Stepwise edits to a nanobody against Methanoregula Beta-Ig-H3/fasciclin

The target is Beta-Ig-H3/fasciclin from Methanoregula.

Target sequence: MPSATGSATIAETLEADGRFSHFIQSIRAAGLYPVLAGKGPLTVCAPTDAAFGLLPRETLAALTGDPQGRLLRVLQYHILYGNLPCSTIKKLNFPKTRLGITVEITEKDGVVLFGGAPVNVPNIACTNGMIHGIGRVVIPR

Starting nanobody sequence: DVQLVESGGGLVQPGGSLRLSCAASESISSFRFMAWYRQGPGEQRELVAVIFKDGRIYYADSVKGRFTISRDNAKNMVYLLMSNLRPEDTAVYYCNRRANGPWGQGTQVTVSS

The predicted pose of the binder on its target:
């Protein structure tokens, strides 16, 4: 039961979970909440709050100070189209993101790496797709 | 400034049942969701169950089939009926409308053989 195992949208799930507070705040600031609450299907590789804690202070300030530019670009880079469990993602090499450019998918010691960031909270099912928690914020080139 | 008071915890044997209550100081009917979280000894707080404004319900896999969340909007109450309790359910249980606080005192549930 793929989408039926989730009882909430991606947006709602990110809000209630507690591990993605900075990510969902950023999504709201950049105007992407309706996208994550919409029809989908989408797969969101959401940095955890611990992942945001690894950002240099200057980088975080630059993102938060430019929600419609730099922040929006970064957030769109974390969104893939389709309902993609980790078992599917690890077979992709360079899927296109919502930003319109590709992200590299690799694997190390059985852990999927999304643009180099480890998927450490995989396969959170939602009504409109899937969330994978990742251990770093991935900055597009 | 919503005040939330958890109650109904206690000491119970494995396989037992408890009903937790969450009394809110103001109307809960407009909140996007109400949820129960728990924090075991030395552990991070984790989501247990959510009831959304439109009535949809979510449970963490570890409690699915054993716990039931419900609410009474007229009384500003949220409940967690816990059945078939296990030692790993031992924790302080908190209710909230936000996943990151502020938190009340919670109510201790201890499942001990």
């Amino acid at each position: 039961m793929p989408s039926a195992t989730g009882s909430a949208t991606i947006a709602e799930t990110l809000e209630a979970d507690g591990r993605f507070s900075h990510f969902i705040q950023s999504i709201r600031a950049a105007g992407l909440y309706p996208v994550l609450a919409g029809k989908g299907p989408l797969t969101v590789c959401a940095p955890t709050d611990a992942a945001f804690g690894l950002l240099p202070r200057e980088t975080l300030a630059a993102l938060t100070g430019d929600p419609q530019g730099r922040l929006l670009r970064v957030l769109q880079y974390h969104i893939l189209y389709g309902n993609l469990p980790c078992s599917t993602i690890k077979k992709l090499n360079f899927p296109k993101t919502r930003l319109g450019i590709t992200v590299e998918i690799t694997e190390k010691d059985g852990v999927v790496l999304f643009g180099g960031a480890p998927v450490n909270v995989p396969n959170i099912a939602c009504t409109n797709g899937m969330i994978h928690g990742i251990g770093r914020v991935v900055i597009p080139r | 400034d919503v005040q939330l008071v958890e109650s109904g915890g206690g000491l119970v044997q494995p396989g037992g049942s408890l009903r937790l209550s969450c009394a809110a100081s103001e109307s809960i009917s407009s909140f996007r969701f109400m949820a129960w979280y728990r924090q075991g000894p030395g552990e991070q707080r984790e989501l247990v169950a959510v009831i959304f404004k439109d009535g949809r319900i979510y449970y963490a896999d570890s409690v699915k089939g054993r716990f039931t969340i419900s609410r009474d909007n007229a009384k500003n109450m949220v409940y967690l009926l816990m059945s078939n309790l296990r030692p790993e359910d031992t924790a302080v249980y908190y209710c909230n409308r936000r996943a990151n606080g502020p938190w009340g005192q919670g109510t201790q549930v201890t499942v001990s053989s």

All structures and binding outcomes described here are computational predictions, not measurements.

Step 1 makes R32G in the binder's CDR1 (numbered sequentially, not by an antibody scheme). Modelled with the target, the variant is seemingly a far weaker binder. R32 forms a salt bridge with target E15 and a hydrogen bond to target Y33, despite lying near the like-charged target R28. Glycine can supply neither bond, which may explain why the variant has no reliable placement.

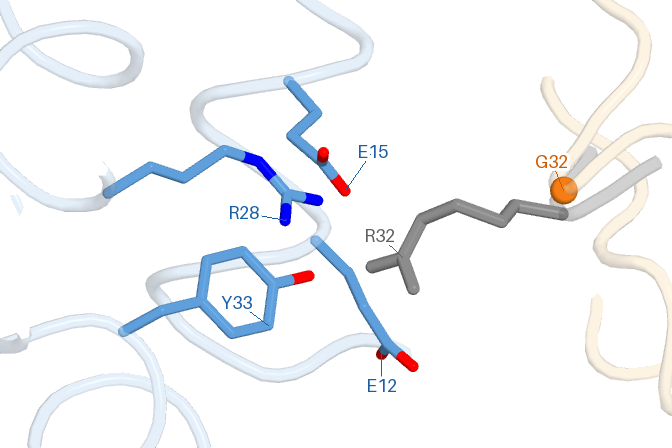
R32G near target E12, E15, R28 and Y33, with the old side chain in gray, the new residue in orange and the target residues in blue. In every panel, a dashed line is a polar contact in that particular model; the description keeps to bonds found in a majority of the models.

Step 2 makes R56N in CDR2. With this edit, the binder likely ranks far below the running best, still the starting design. R56 pairs with target E12 and hydrogen-bonds to the backbone of target S7. The variant's pose is uncertain, plausibly because asparagine is neutral and too short to span both partners.

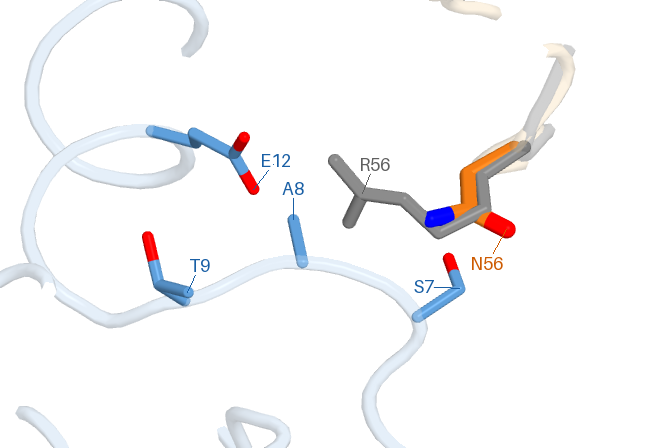
R56N laid onto the earlier design's pose, with target S7, A8, T9 and E12.

Step 3 makes R32Y, which probably binds much worse than the running best. No dependable complex emerges. Tyrosine offers bulk and a hydrogen-bonding group, so the missing ingredient may be the positive charge facing target E15.

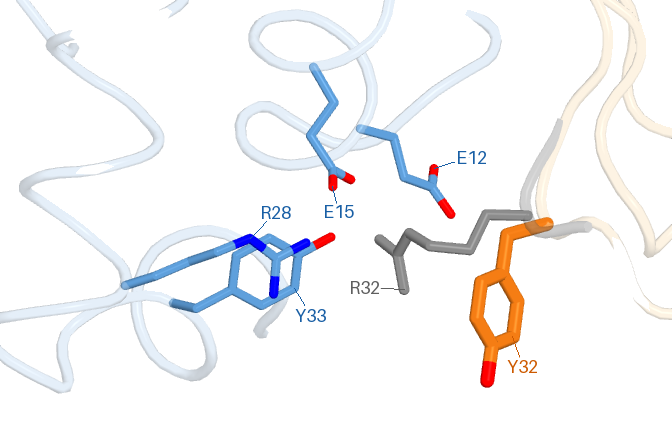
R32Y laid onto the earlier design's pose, with target E12, E15, R28 and Y33.

Step 4 makes I57T in CDR2. The edit seems to help predicted binding and is carried forward. The backbone of I57 hydrogen-bonds to target S7, whereas T57 only grazes target G6 and S7. Elsewhere, binder N100 gains a hydrogen bond to target S21, and binder R56 loses its bond to the target S7 backbone. These contacts do not clearly explain the gain.

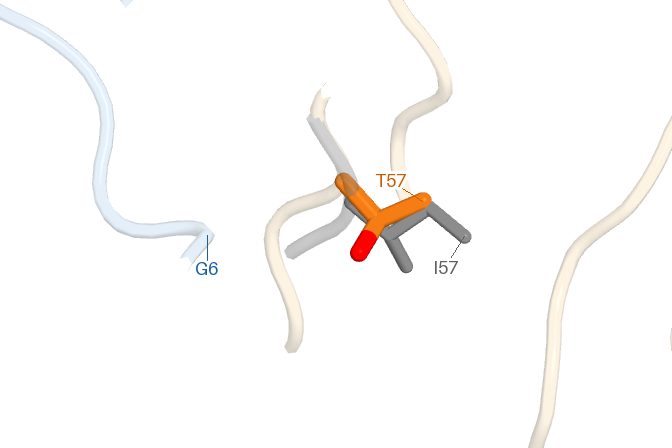
I57T beside target G6.

Step 5 makes F52W in CDR2. Predicted binding is stronger, and the edit joins I57T in the running best. Both side chains rest against target A8 and E12, and the larger indole may cover that surface more fully. Binder R56 regains its bond to the target S7 backbone, while binder N100 trades its hydrogen bond to target S21 for packing.

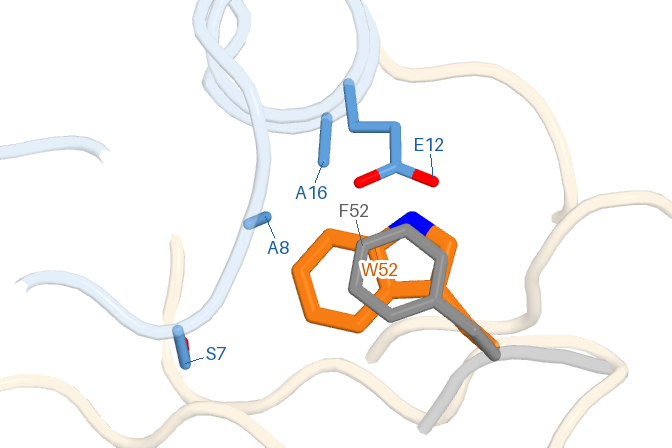
F52W with target S7, A8, E12 and A16.

Step 6 makes S30K in CDR1. The modelled variant is seemingly no different as a binder and is not kept. Neither serine nor lysine holds a steady contact with the target, so the added charge presumably finds no partner.

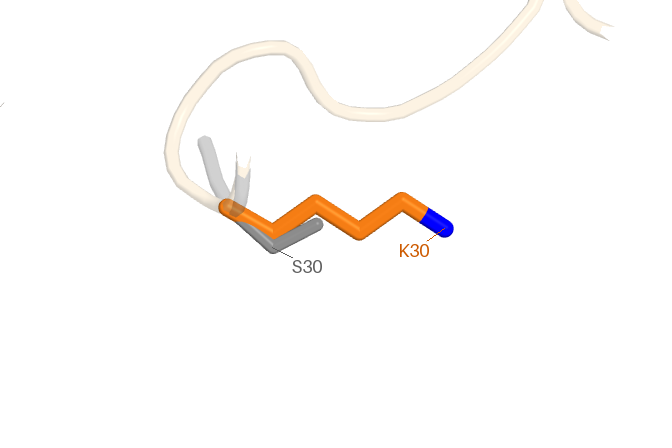
S30K, with no target residue close enough to be drawn.

Step 7 makes N100R in CDR3. The binder likely ranks alongside the running best, which retains N100. Asparagine packs against target S21, whereas arginine merely brushes it, suggesting that this contact contributes little.

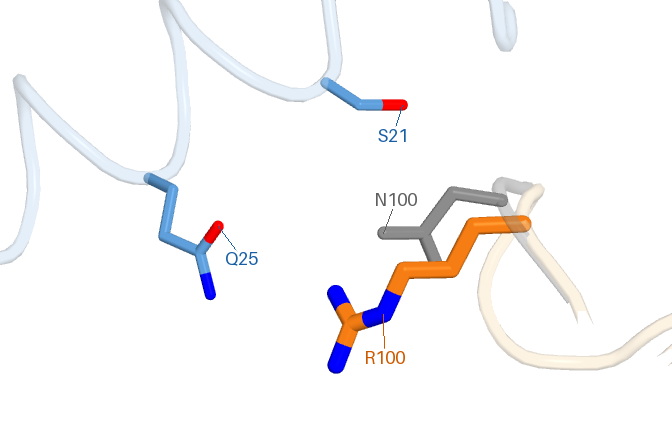
N100R with target S21 and Q25.

Step 8 makes V50M/Y58R in CDR2. Relative to the running best, the variant probably binds much worse. V50 sits against target A16 and Y58 lightly touches target S7, but the edited binder cannot be placed reliably. Methionine may crowd the snug contact at target A16, although this step cannot separate the two edits.

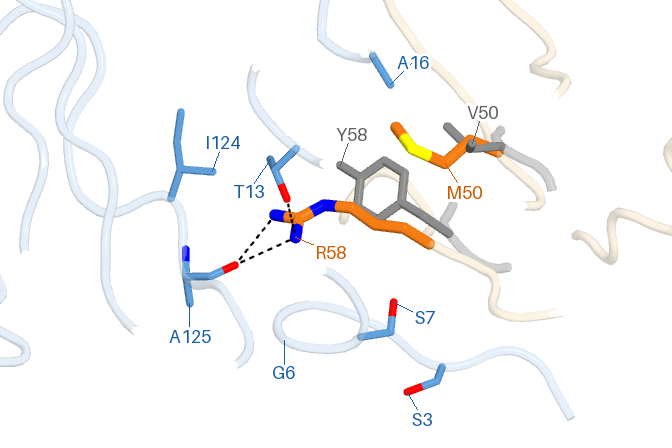
V50M/Y58R with target S3, G6, S7, T13, A16, I124 and A125.

Step 9 makes R56Y/A99R, in CDR2 and CDR3 respectively. The pair seems to hurt predicted binding severely. The variant has no well-defined pose. Tyrosine cannot reproduce the salt bridge from R56 to target E12, and arginine adds bulk where A99 lies against target A16. Either edit or both could be responsible.

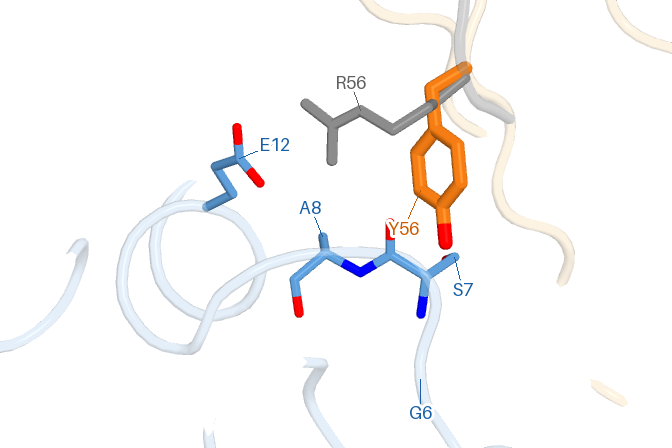
R56Y laid onto the earlier design's pose, with target G6, S7, A8 and E12.

Step 10 makes A99H. Predicted binding is far weaker. The methyl group of A99 fits against target A16, whereas the histidine variant finds no convincing placement. A shortage of room would explain this, and would also be consistent with the result for R56Y/A99R.

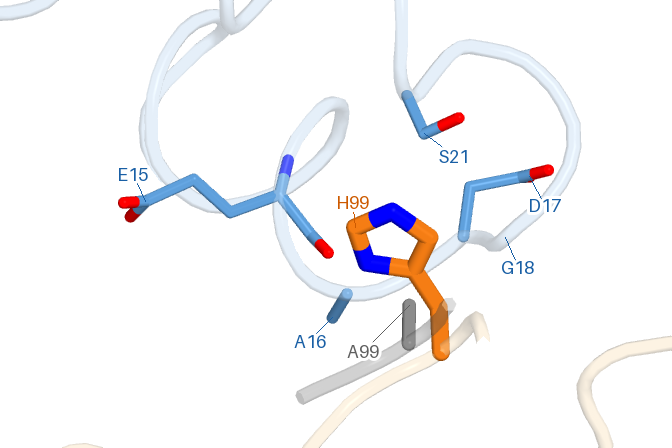
A99H with target E15, A16, D17, G18 and S21.

Step 11 makes Y58N. In the modelled complex, the variant is seemingly no different as a binder, and Y58 stays. Tyrosine skims target S7, and asparagine makes similarly faint contact with target G6, S7 and A8. Binder W52 gains packing against target A16, while binder N100 loses its packing against target S21. The tyrosine ring appears dispensable.

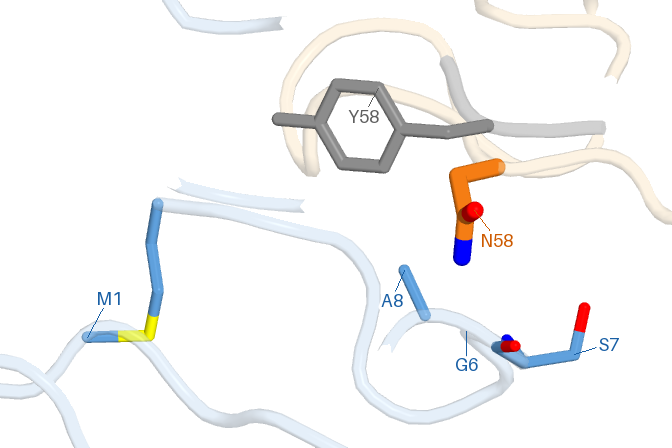
Y58N with target M1, G6, S7 and A8.

Step 12 makes R32F. The binder likely ranks far below the running best. As with glycine and tyrosine, the complex is left uncertain. Phenylalanine can replace neither the salt bridge to target E15 nor the hydrogen bond to target Y33, reinforcing the inference that this position needs a positive charge.

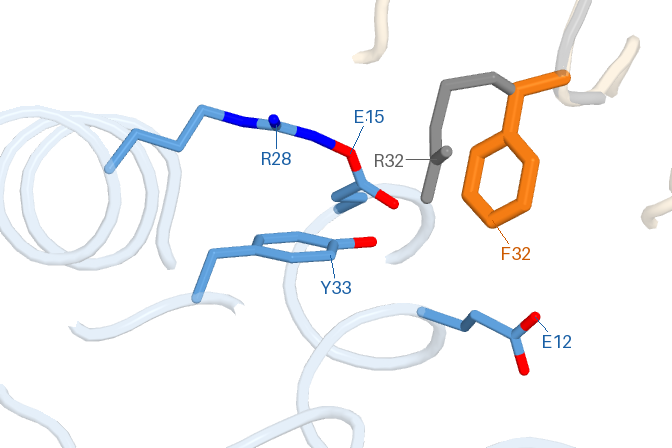
R32F laid onto the earlier design's pose, with target E12, E15, R28 and Y33.

Step 13 makes F33T in CDR1, which probably binds much worse than the running best. Binder F33 lies across target E15 and A16, and the variant has no reliable pose. The smaller, more polar threonine presumably cannot cover this stretch of helix as the ring does.

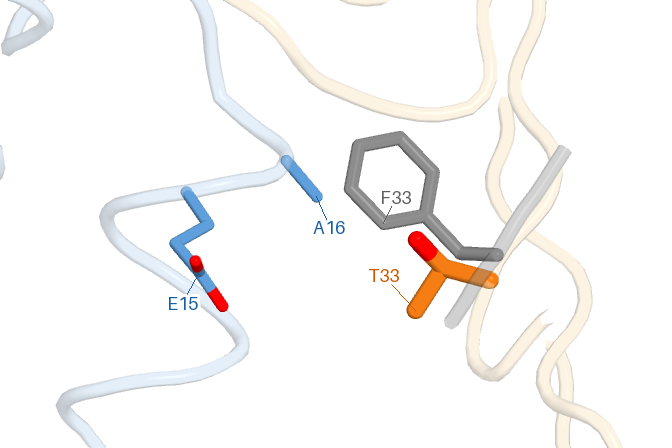
F33T with target E15 and A16.

Step 14 makes R32K/Y58R. The pair seems to help predicted binding, and both edits are carried forward. K32 preserves the salt bridge to target E15 and the hydrogen bond to target Y33, still near target R28, which fits a requirement for positive charge. R58 replaces a marginal contact at target S7 with a hydrogen bond to the backbone of target A125, while binder N100 stops packing against target S21. The new bond is a plausible source of the gain, but neither edit is tested alone. Because R58 is accommodated here, V50M becomes the likelier cause of the loss in step 8.

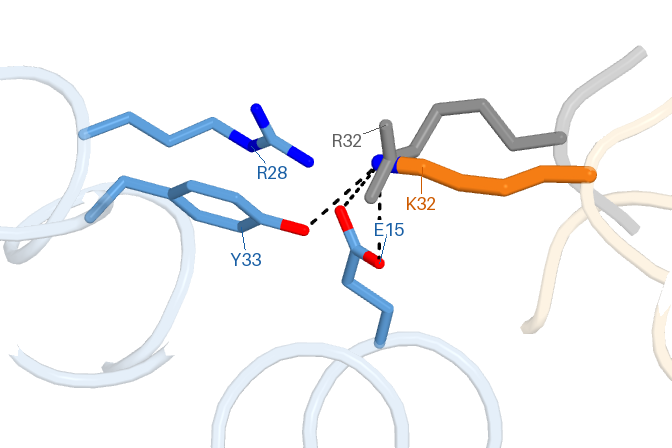
R32K with target E15, R28 and Y33.

Step 15 makes R58S. Predicted binding is weaker, so R58 stays. Serine hydrogen-bonds to target S7 in place of arginine's bond to the target A125 backbone. Binder L47 shifts its packing from target D17 to target A16, which binder W52 now also contacts. These contacts apparently do not compensate, suggesting that arginine's reach to target A125 matters.

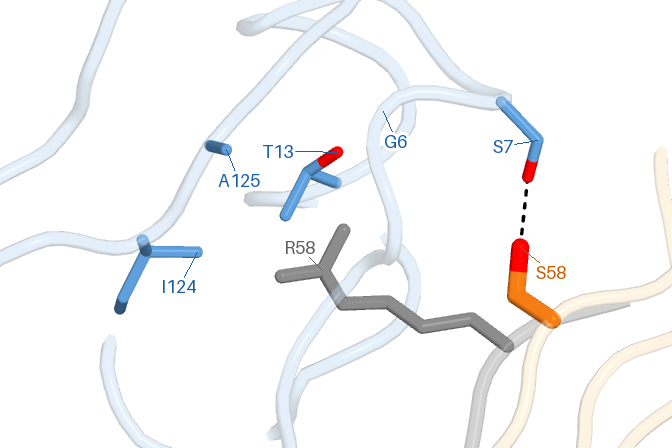
R58S with target G6, S7, T13, I124 and A125.

The best design overall is that of step 14, carrying R32K/F52W/I57T/Y58R. It is predicted to bind far better than the starting nanobody, and its interface is modelled with confidence.

Final sequence: DVQLVESGGGLVQPGGSLRLSCAASESISSFKFMAWYRQGPGEQRELVAVIWKDGRTRYADSVKGRFTISRDNAKNMVYLLMSNLRPEDTAVYYCNRRANGPWGQGTQVTVSS

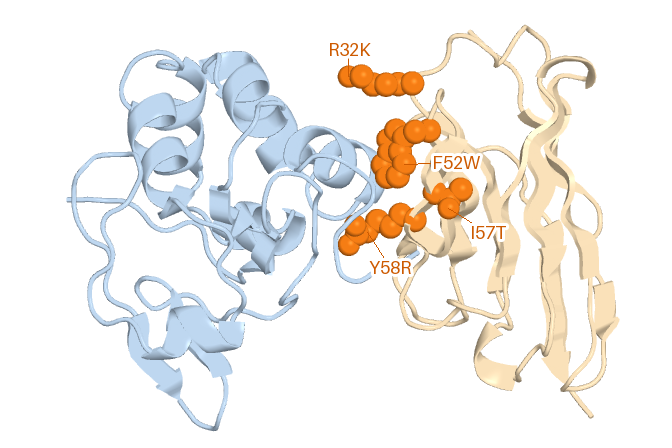
The whole final complex, with the target in pale blue, the binder in pale orange and the side chains of R32K/F52W/I57T/Y58R as orange spheres.

The predictions favor a binder that packs closely around the target helix bearing E12, E15 and A16 and meets both glutamates with positive charge. Binder position 32 suits lysine or arginine, facing target E15 and Y33, and position 56 suits arginine, linking target E12 to the target S7 backbone. Aromatic rings supply broad packing, with binder F33 over target E15 and A16, and tryptophan preferred to phenylalanine at binder position 52, over target A8 and E12. The binder's small V50 and A99 flank target A16, whose backbone accepts a hydrogen bond from binder Y37, while binder L47 rests on target D17.

Beside the helix, the predictions favor threonine at binder position 57, whose backbone bonds to target S7 in the final model, and arginine at position 58, reaching the target A125 backbone. They disfavor neutral replacements at binder positions 32 and 56, a small polar residue at 33, and added bulk at 99 and, less certainly, at 50. Extra positive charge at binder positions 30 or 100, where it meets no acidic partner, brings no predicted benefit.